The target was a DUF397 domain-containing protein from Streptosporangiaceae.

Target sequence: MVSQPSFHNALWEQSCTGGDCVEVAFRDGWVGLRDSKAGDDSPVLIFNHEEWDGFVTAIKSGQFDRPPL

Starting binder: SLEQRRIRRFIRMLTRAARAEDVAEGLREALEAAARSKSPFLRNVGRVGLNFLRKIRMEAKSKREEKALAKTFIKLLKAGINAILAAQ

Predicted structure:
């Protein structure tokens, strides 16, 4: 069983859409998410590779596909 | 479009959940509605979201932490979906 990494001292990048801001970090193939307002005090939501890919796929479903001729 | 209307309704449900007394339960209700949607996009979001919410509820050390993690996940969902809507 692969243990989740710690995101202590991770390099966080902020992303804001519609006035809501989250911070994202990538470590060892895992994804950490936290609320920008609390910063280091915010609990971190951690995704493994499969969970993150599933989320990205659900969001991107068909949005960049070209229509067939 | 009907698809965009379904998605905007889901975003409104997420916004309401973030303001609820029990944020995680409100989020669960929104995700279950999405999982039953006629939109394949929303069904996928709902299915994945319910799995993440289950993880949040199992791993949270307190009700306060559960609420904070649920709010963070709501922000992620809204940010991702709003980005898709803006690109269309």
């Amino acid at each position: 069983m692969v243990s989740q990494p710690s995101f202590h001292n991770a390099l966080w990048e902020q992303s804001c859409t519609g006035g809501d801001c989250v911070e994202v970090a990538f470590r060892d193939g895992w994804v950490g998410l936290r609320d920008s307002k609390a910063g280091d005090d915010s609990p971190v939501l951690i995704f493994n590779h499969e969970e993150w890919d599933g989320f990205v796929t659900a969001i991107k479903s068909g949005q960049f596909d070209r229509p067939p001729l | 479009s009907l698809e965009q209307r379904r998605i905007r309704r889901f975003i409104r449900m997420l916004t309401r959940a973030a303001r609820a007394e029990d944020v995680a339960e409100g989020l669960r209700e929104a995700l279950e509605a999405a999982a039953r949607s006629k939109s394949p996009f929303l069904r996928n979001v709902g299915r994945v979201g319910l799995n993440f919410l289950r993880k949040i509820r199992m791993e949270a050390k307190s009700k306060r932490e559960e609420k904070a993690l649920a709010k963070t996940f709501i922000k992620l969902l809204k940010a991702g979906i709003n980005a898709i809507l803006a690109a269309q």

Every structure and every shift in binding described here was computed, not measured.

The first candidate was Ile56Leu/Glu65Leu, and its predicted affinity was lower than that of the starting binder. Binder Ile56, in helix 3, had rested against target Leu45, and binder Glu65, in helix 4, against target Pro43. The variant could not be placed reliably on the target, so there were no new contacts to explain the loss. The start remained the running best.

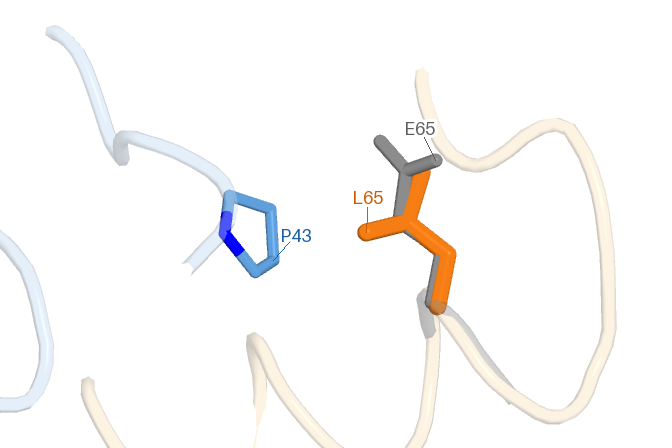
Binder Glu65Leu near target Pro43, overlaid on the earlier pose, with the old side chain gray, the new one orange and the target blue. Throughout, dashed lines are the polar contacts of just the one model drawn; some don't hold up in repeat predictions, and the text doesn't count them.

With Ile81Leu/Ile84Val installed, the design was predicted to be a superior binder. In helix 4, Leu81 settled against target Ile59, which the isoleucine had only grazed. The smaller Val84 gave up target Gln63 and kept just a trace of contact with Ile59, while binder Asn44 left target Ala58. Leucine's shape may have suited that nonpolar spot better, though neither swap was tested alone. Both were carried forward.

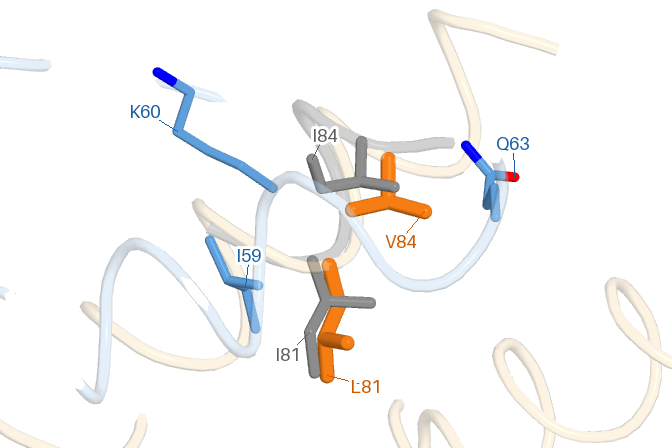
Binder Ile81Leu/Ile84Val beside target Ile59, Lys60 and Gln63.

For this binder, Phe52Ile helped predicted binding. The phenylalanine in helix 3 had touched target Phe47, Glu51 and Phe55, whereas isoleucine kept the aromatic partners and let go of the glutamate. A compact hydrophobic side chain perhaps fitted against those rings more comfortably than another ring did. The swap joined the running best.

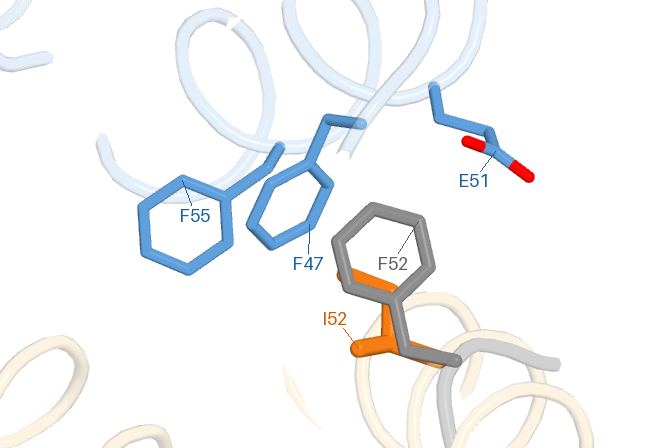
Binder Phe52Ile with target Phe47, Glu51 and Phe55.

Next came Leu69Val/Lys75Phe on the binder, and computed binding was far down against the running best. In helix 4, Leu69 had covered target Pro43 and Leu45, and Lys75 had formed a salt bridge with target Asp35. No dependable bound structure emerged. Valine has less reach and phenylalanine has no charge, so either could have done the damage. Neither was kept.

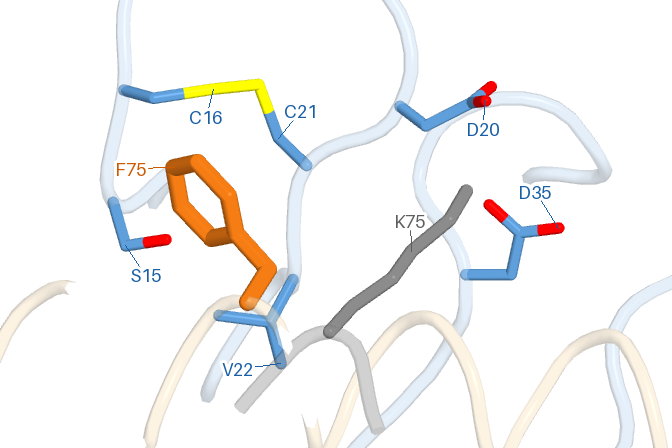
Binder Lys75Phe among target Asp20, Val22, Asp35 and their neighbors.

Leu76Tyr raised a flag for a possible large loss of predicted affinity. Binder Leu76, in helix 4, had nestled among target Leu33, Trp52, Phe55 and Phe64. Tyrosine retained them all and also reached target Val22, so lost contacts were not the explanation. More likely, this oily pocket had trouble accommodating a larger ring with a polar hydroxyl. Leucine stayed.

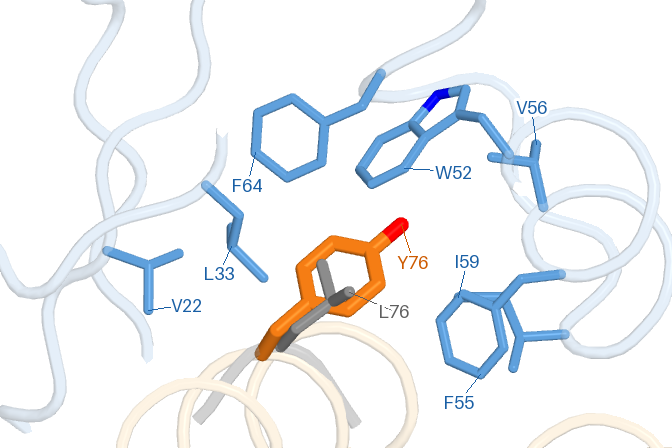
Binder Leu76Tyr amid target Val22, Leu33, Trp52, Phe55 and Phe64.

The Gly80Tyr variant's modelled affinity seemed far lower than that of the running best. The glycine in helix 4 had just brushed target Ile59 and Phe64. Tyrosine leaned on Ile59, but binder Leu81 lost that same partner, and binder Phe41 lost target Lys60. Although binder Asn44 regained target Ala58, the pattern suggested that the added bulk disturbed a close fit. Glycine was retained.

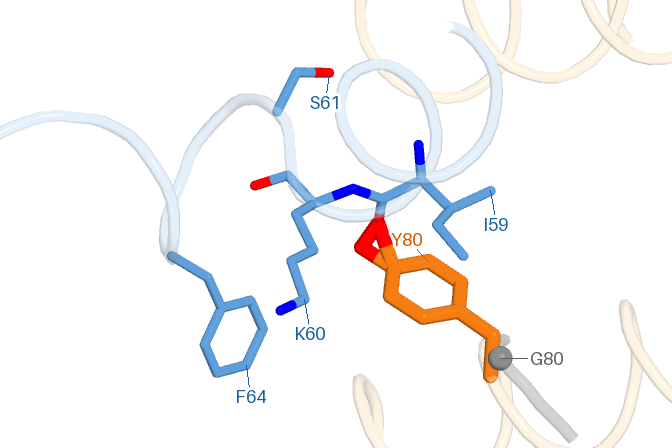
Binder Gly80Tyr next to target Ile59, Lys60, Ser61 and Phe64.

With Phe73Tyr/Lys75Ile in helix 4, the design was expected to be a greatly inferior binder. Tyr73 kept target Phe55 and added Leu45, while binder Ile75 traded the salt bridge to target Asp35 for contact with Asp20, Cys21 and Val22. Binder Asn82 gained a hydrogen bond to target Thr17, but binder Ile52 and Leu77 both came away from target Phe55. The new contacts apparently could not repay the lost charge pair and hydrophobic packing, and the candidate was dropped.

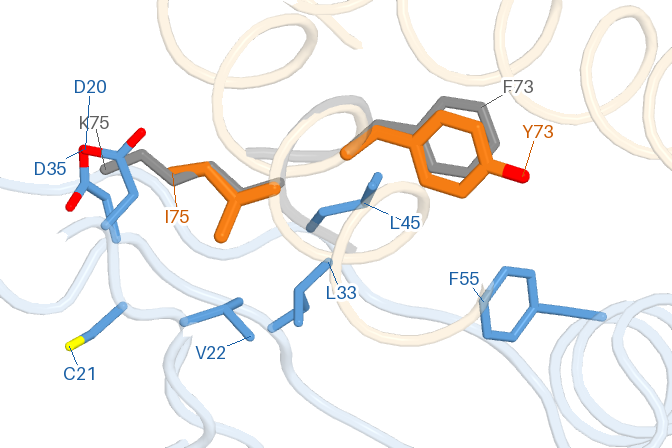
Binder Phe73Tyr/Lys75Ile with target Asp20, Val22, Asp35, Leu45 and Phe55.

Asn82Ile was roughly neutral for this binder's predicted binding. Both side chains lay against target Thr17 from helix 4, which suggested that this contact had no particular need for a polar amide. The running best was unchanged.

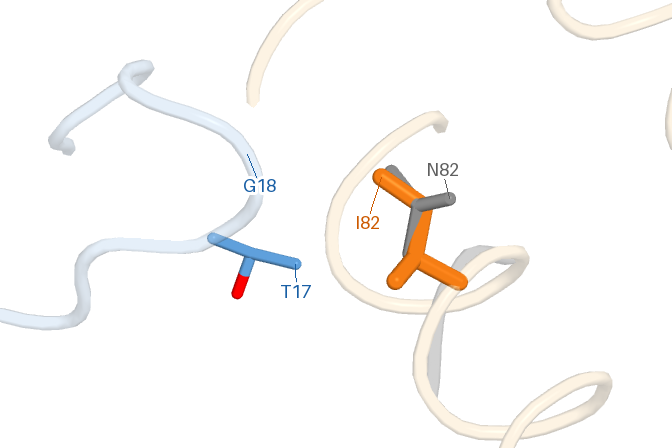
Binder Asn82Ile beside target Thr17 and Gly18.

Thr72Trp on the binder sent computed binding far below the running best. The small threonine in helix 4 had sat against the target strand carrying Leu33 and Arg34. With tryptophan there was no trustworthy placement of the binder, plausibly because the indole needed more room than lay between helix and strand. Threonine stayed.

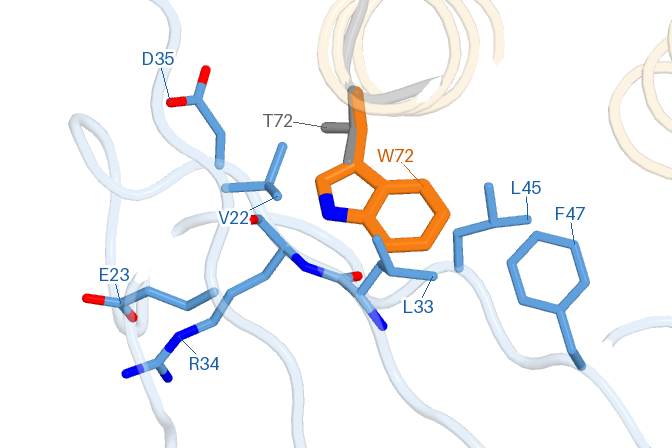
Binder Thr72Trp, overlaid on the earlier pose, near target Leu33, Arg34 and Asp35.

The flag on Lys75Tyr/Leu76Asp was a possible steep fall in predicted affinity. In the running best, Lys75 paired with target Asp35, and Leu76 occupied the pocket of target Leu33, Trp52, Phe55 and Phe64. The variant's bound arrangement was uncertain. Removing a salt bridge and burying a carboxylate among hydrophobic residues could each have been costly, and both swaps were discarded.

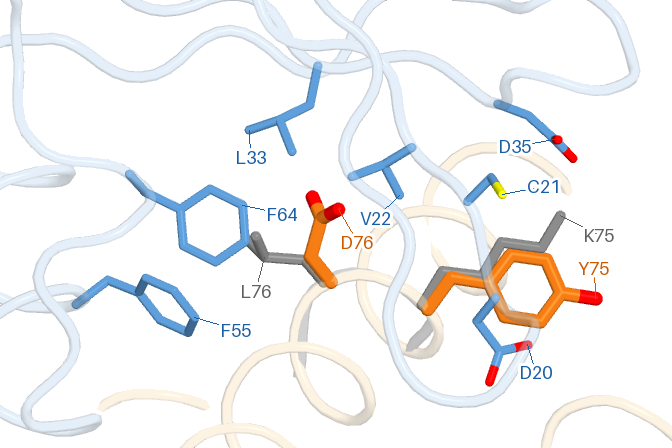
Binder Lys75Tyr/Leu76Asp, overlaid on the earlier pose, with target Leu33, Asp35, Phe55 and Phe64.

For Lys55Asn/Lys78Asn, computed affinity appeared much lower than for the running best. Binder Lys55, in helix 3, had made a salt bridge to target Glu51 and a hydrogen bond to the backbone of target Ile46. Binder Lys78, in helix 4, had paired with target Asp20. No reliable complex was obtained, but short, neutral asparagines would presumably lack both the reach and the charge for those roles. Both lysines were kept.

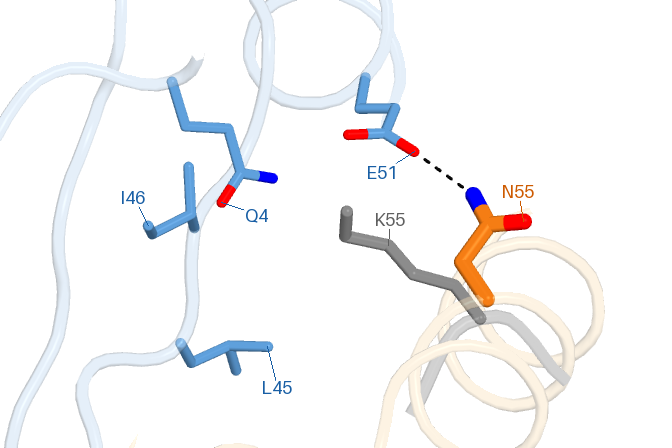
Binder Lys55Asn near target Gln4, Leu45, Ile46 and Glu51.

With Ile52Leu/Leu81Val installed, the prediction was for an about equivalent binder. Leu52 held on to target Phe47 and Phe55 and added Glu51, while binder Val81 made no lasting contact in place of leucine's with target Ile59. Binder Phe73 picked up target Phe47, but binder Phe41 and Val45 lost target Lys60 and Ile59, respectively. Gains and losses may have cancelled, and the running best stood.

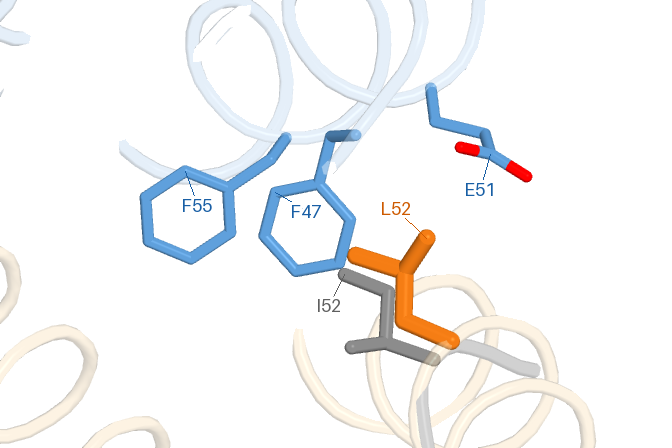
Binder Ile52Leu with target Phe47, Glu51 and Phe55.

For this binder, Ala68Val/Asn82Thr made essentially no difference to modelled binding. Along helix 4, position 68 still met target Pro43, and position 82 still met target Thr17. Both sites seemed tolerant of modest changes in shape, and neither swap was carried forward.

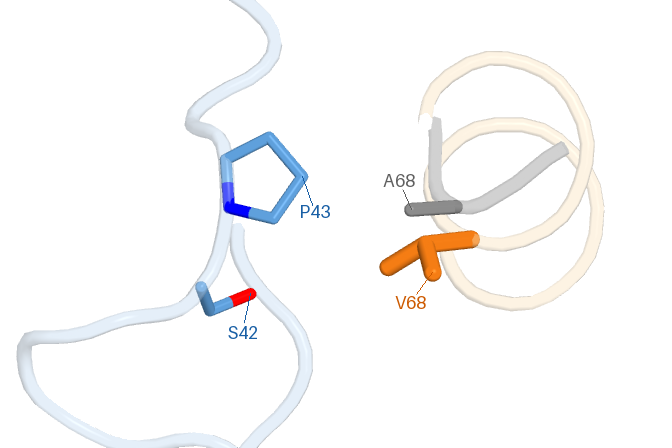
Binder Ala68Val beside target Ser42 and Pro43.

Then came Glu65Trp/Ala79Thr on the binder, with predicted binding sharply down from the running best. Tryptophan touched target Pro43, as glutamate had. Farther along helix 4, alanine's faint contacts with target Thr17, Gln63 and Phe64 gave way to equally faint ones between threonine and target Ser15 and Cys16. These contacts did not explain so large a drop. The pair was set aside.

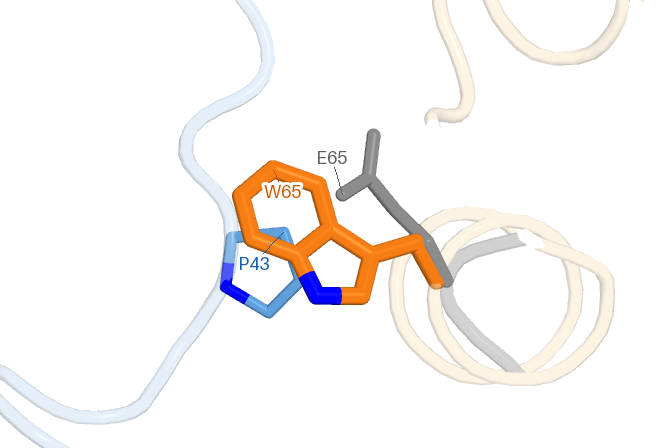
Binder Glu65Trp next to target Pro43.

Lys55Arg/Lys75Asn drew a flag for a possible major loss of computed affinity. The binder's Lys55 had engaged target Glu51 and the Ile46 backbone, and its Lys75 had engaged target Asp35. The variant had no well-defined position on the target. Arginine preserved a positive charge where asparagine removed one, making position 75 the likelier culprit, although arginine's bulkier tip could also have mattered. The lysines stayed.

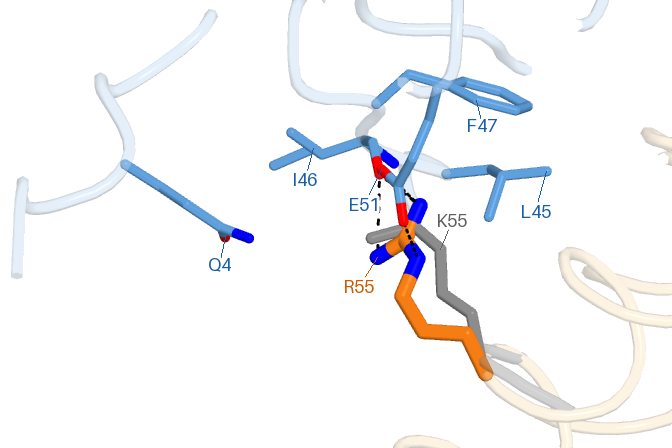
Binder Lys55Arg among target Gln4, Leu45, Ile46, Phe47 and Glu51.

The Lys75His/Ala79Ser variant seemingly had lower predicted affinity than the running best. Binder Ser79 replaced alanine's glancing contacts with hydrogen bonds to target Ser15, Thr17 and Gln63, and it rested against target Phe64. Binder His75 touched target Asp20 and Val22 but lacked the bridge to Asp35. Histidine is shorter than lysine and mostly uncharged, and the new hydrogen bonds may not have made up for that. Neither swap was adopted.

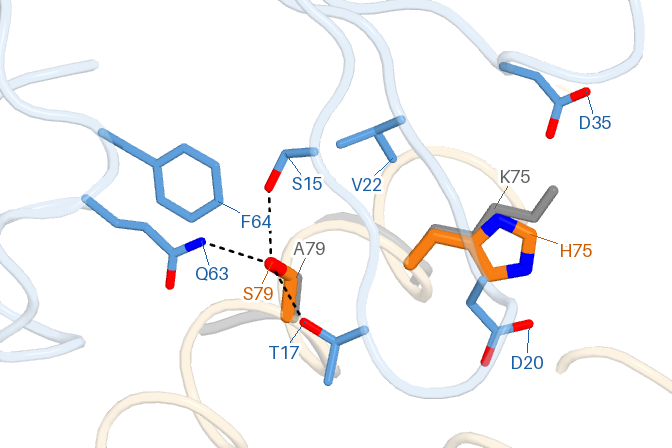
Binder Lys75His/Ala79Ser with target Ser15, Thr17, Asp20, Val22, Asp35 and Gln63.

With Ala79Ile/Ala83Thr in helix 4, the design was predicted to be a far superior binder. Where alanine had hardly reached the target, Ile79 fitted against target Cys16, Thr17 and Val22. Binder position 83 went from skimming target Thr17, Ser61 and Gln63 to having no consistent partner, and binder Lys55 gained contact with target Leu45. Hydrophobic filling of spare room at position 79 was the natural reading, though the swaps were not separated. Both entered the running best.

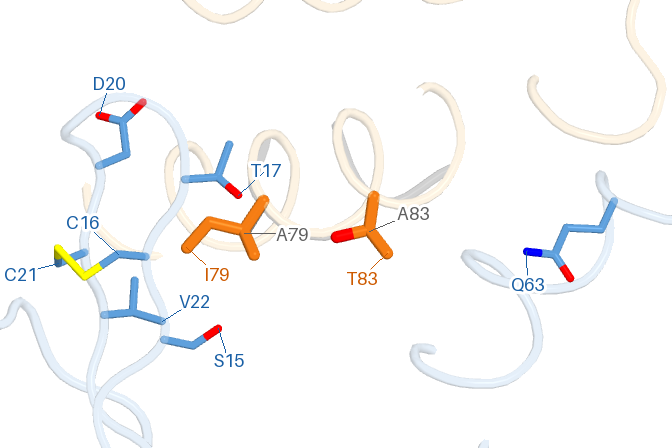
Binder Ala79Ile/Ala83Thr near target Cys16, Thr17, Val22 and Gln63.

For this binder, Ile79Met hindered predicted binding. Methionine kept target Cys16, Thr17 and Val22 and extended to Ser15 and Asp20, but binder Lys55 lost target Leu45 and binder Asn82 lost target Thr17. The longer, more flexible chain probably fitted less snugly than branched isoleucine, despite touching more of the target. Isoleucine was retained.

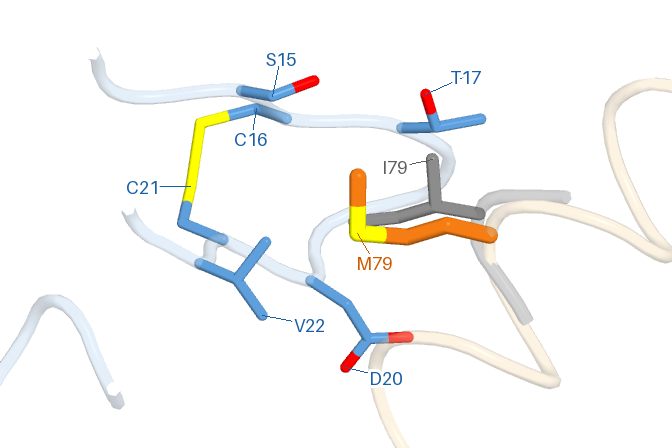
Binder Ile79Met among target Ser15, Cys16, Thr17, Asp20 and Val22.

The best design overall therefore carried Phe52Ile/Ala79Ile/Ile81Leu/Ala83Thr/Ile84Val. Its interface was modelled with confidence, and it was predicted to bind far better than the start.

Final binder: SLEQRRIRRFIRMLTRAARAEDVAEGLREALEAAARSKSPFLRNVGRVGLNILRKIRMEAKSKREEKALAKTFIKLLKIGLNTVLAAQ

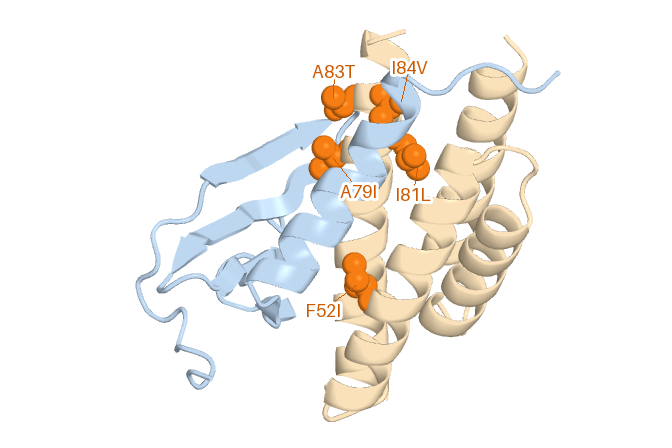
The whole final complex, with the target pale blue, the binder pale orange and side chains that differ from the start as orange spheres.

What the predictions favored against this target was a closely fitted hydrophobic face on binder helices 3 and 4. At its center, binder Leu76 met target Leu33, Trp52 and Phe55, with binder Val48, Ile52, Phe73 and Leu77 also gathered around that phenylalanine. Medium-sized aliphatic side chains did well on the binder: isoleucine over phenylalanine at 52, leucine over tyrosine at 76, and isoleucine over methionine at 79, facing target Cys16, Thr17 and Val22. On the flanks, binder Leu81 covered target Ile59, and binder Ile56 and Leu69 covered target Leu45.

Around that face, the predictions favored binder lysines at 55, 75 and 78, paired with target Glu51, Asp35 and Asp20, respectively. Every candidate that replaced Lys75 fared worse, although each carried a second swap. Binder positions 68 and 82 tolerated the changes tried. The things to avoid were giving up those charge pairs, putting polar or charged groups at binder position 76, and forcing large aromatic rings into the places held by binder Thr72 and Gly80.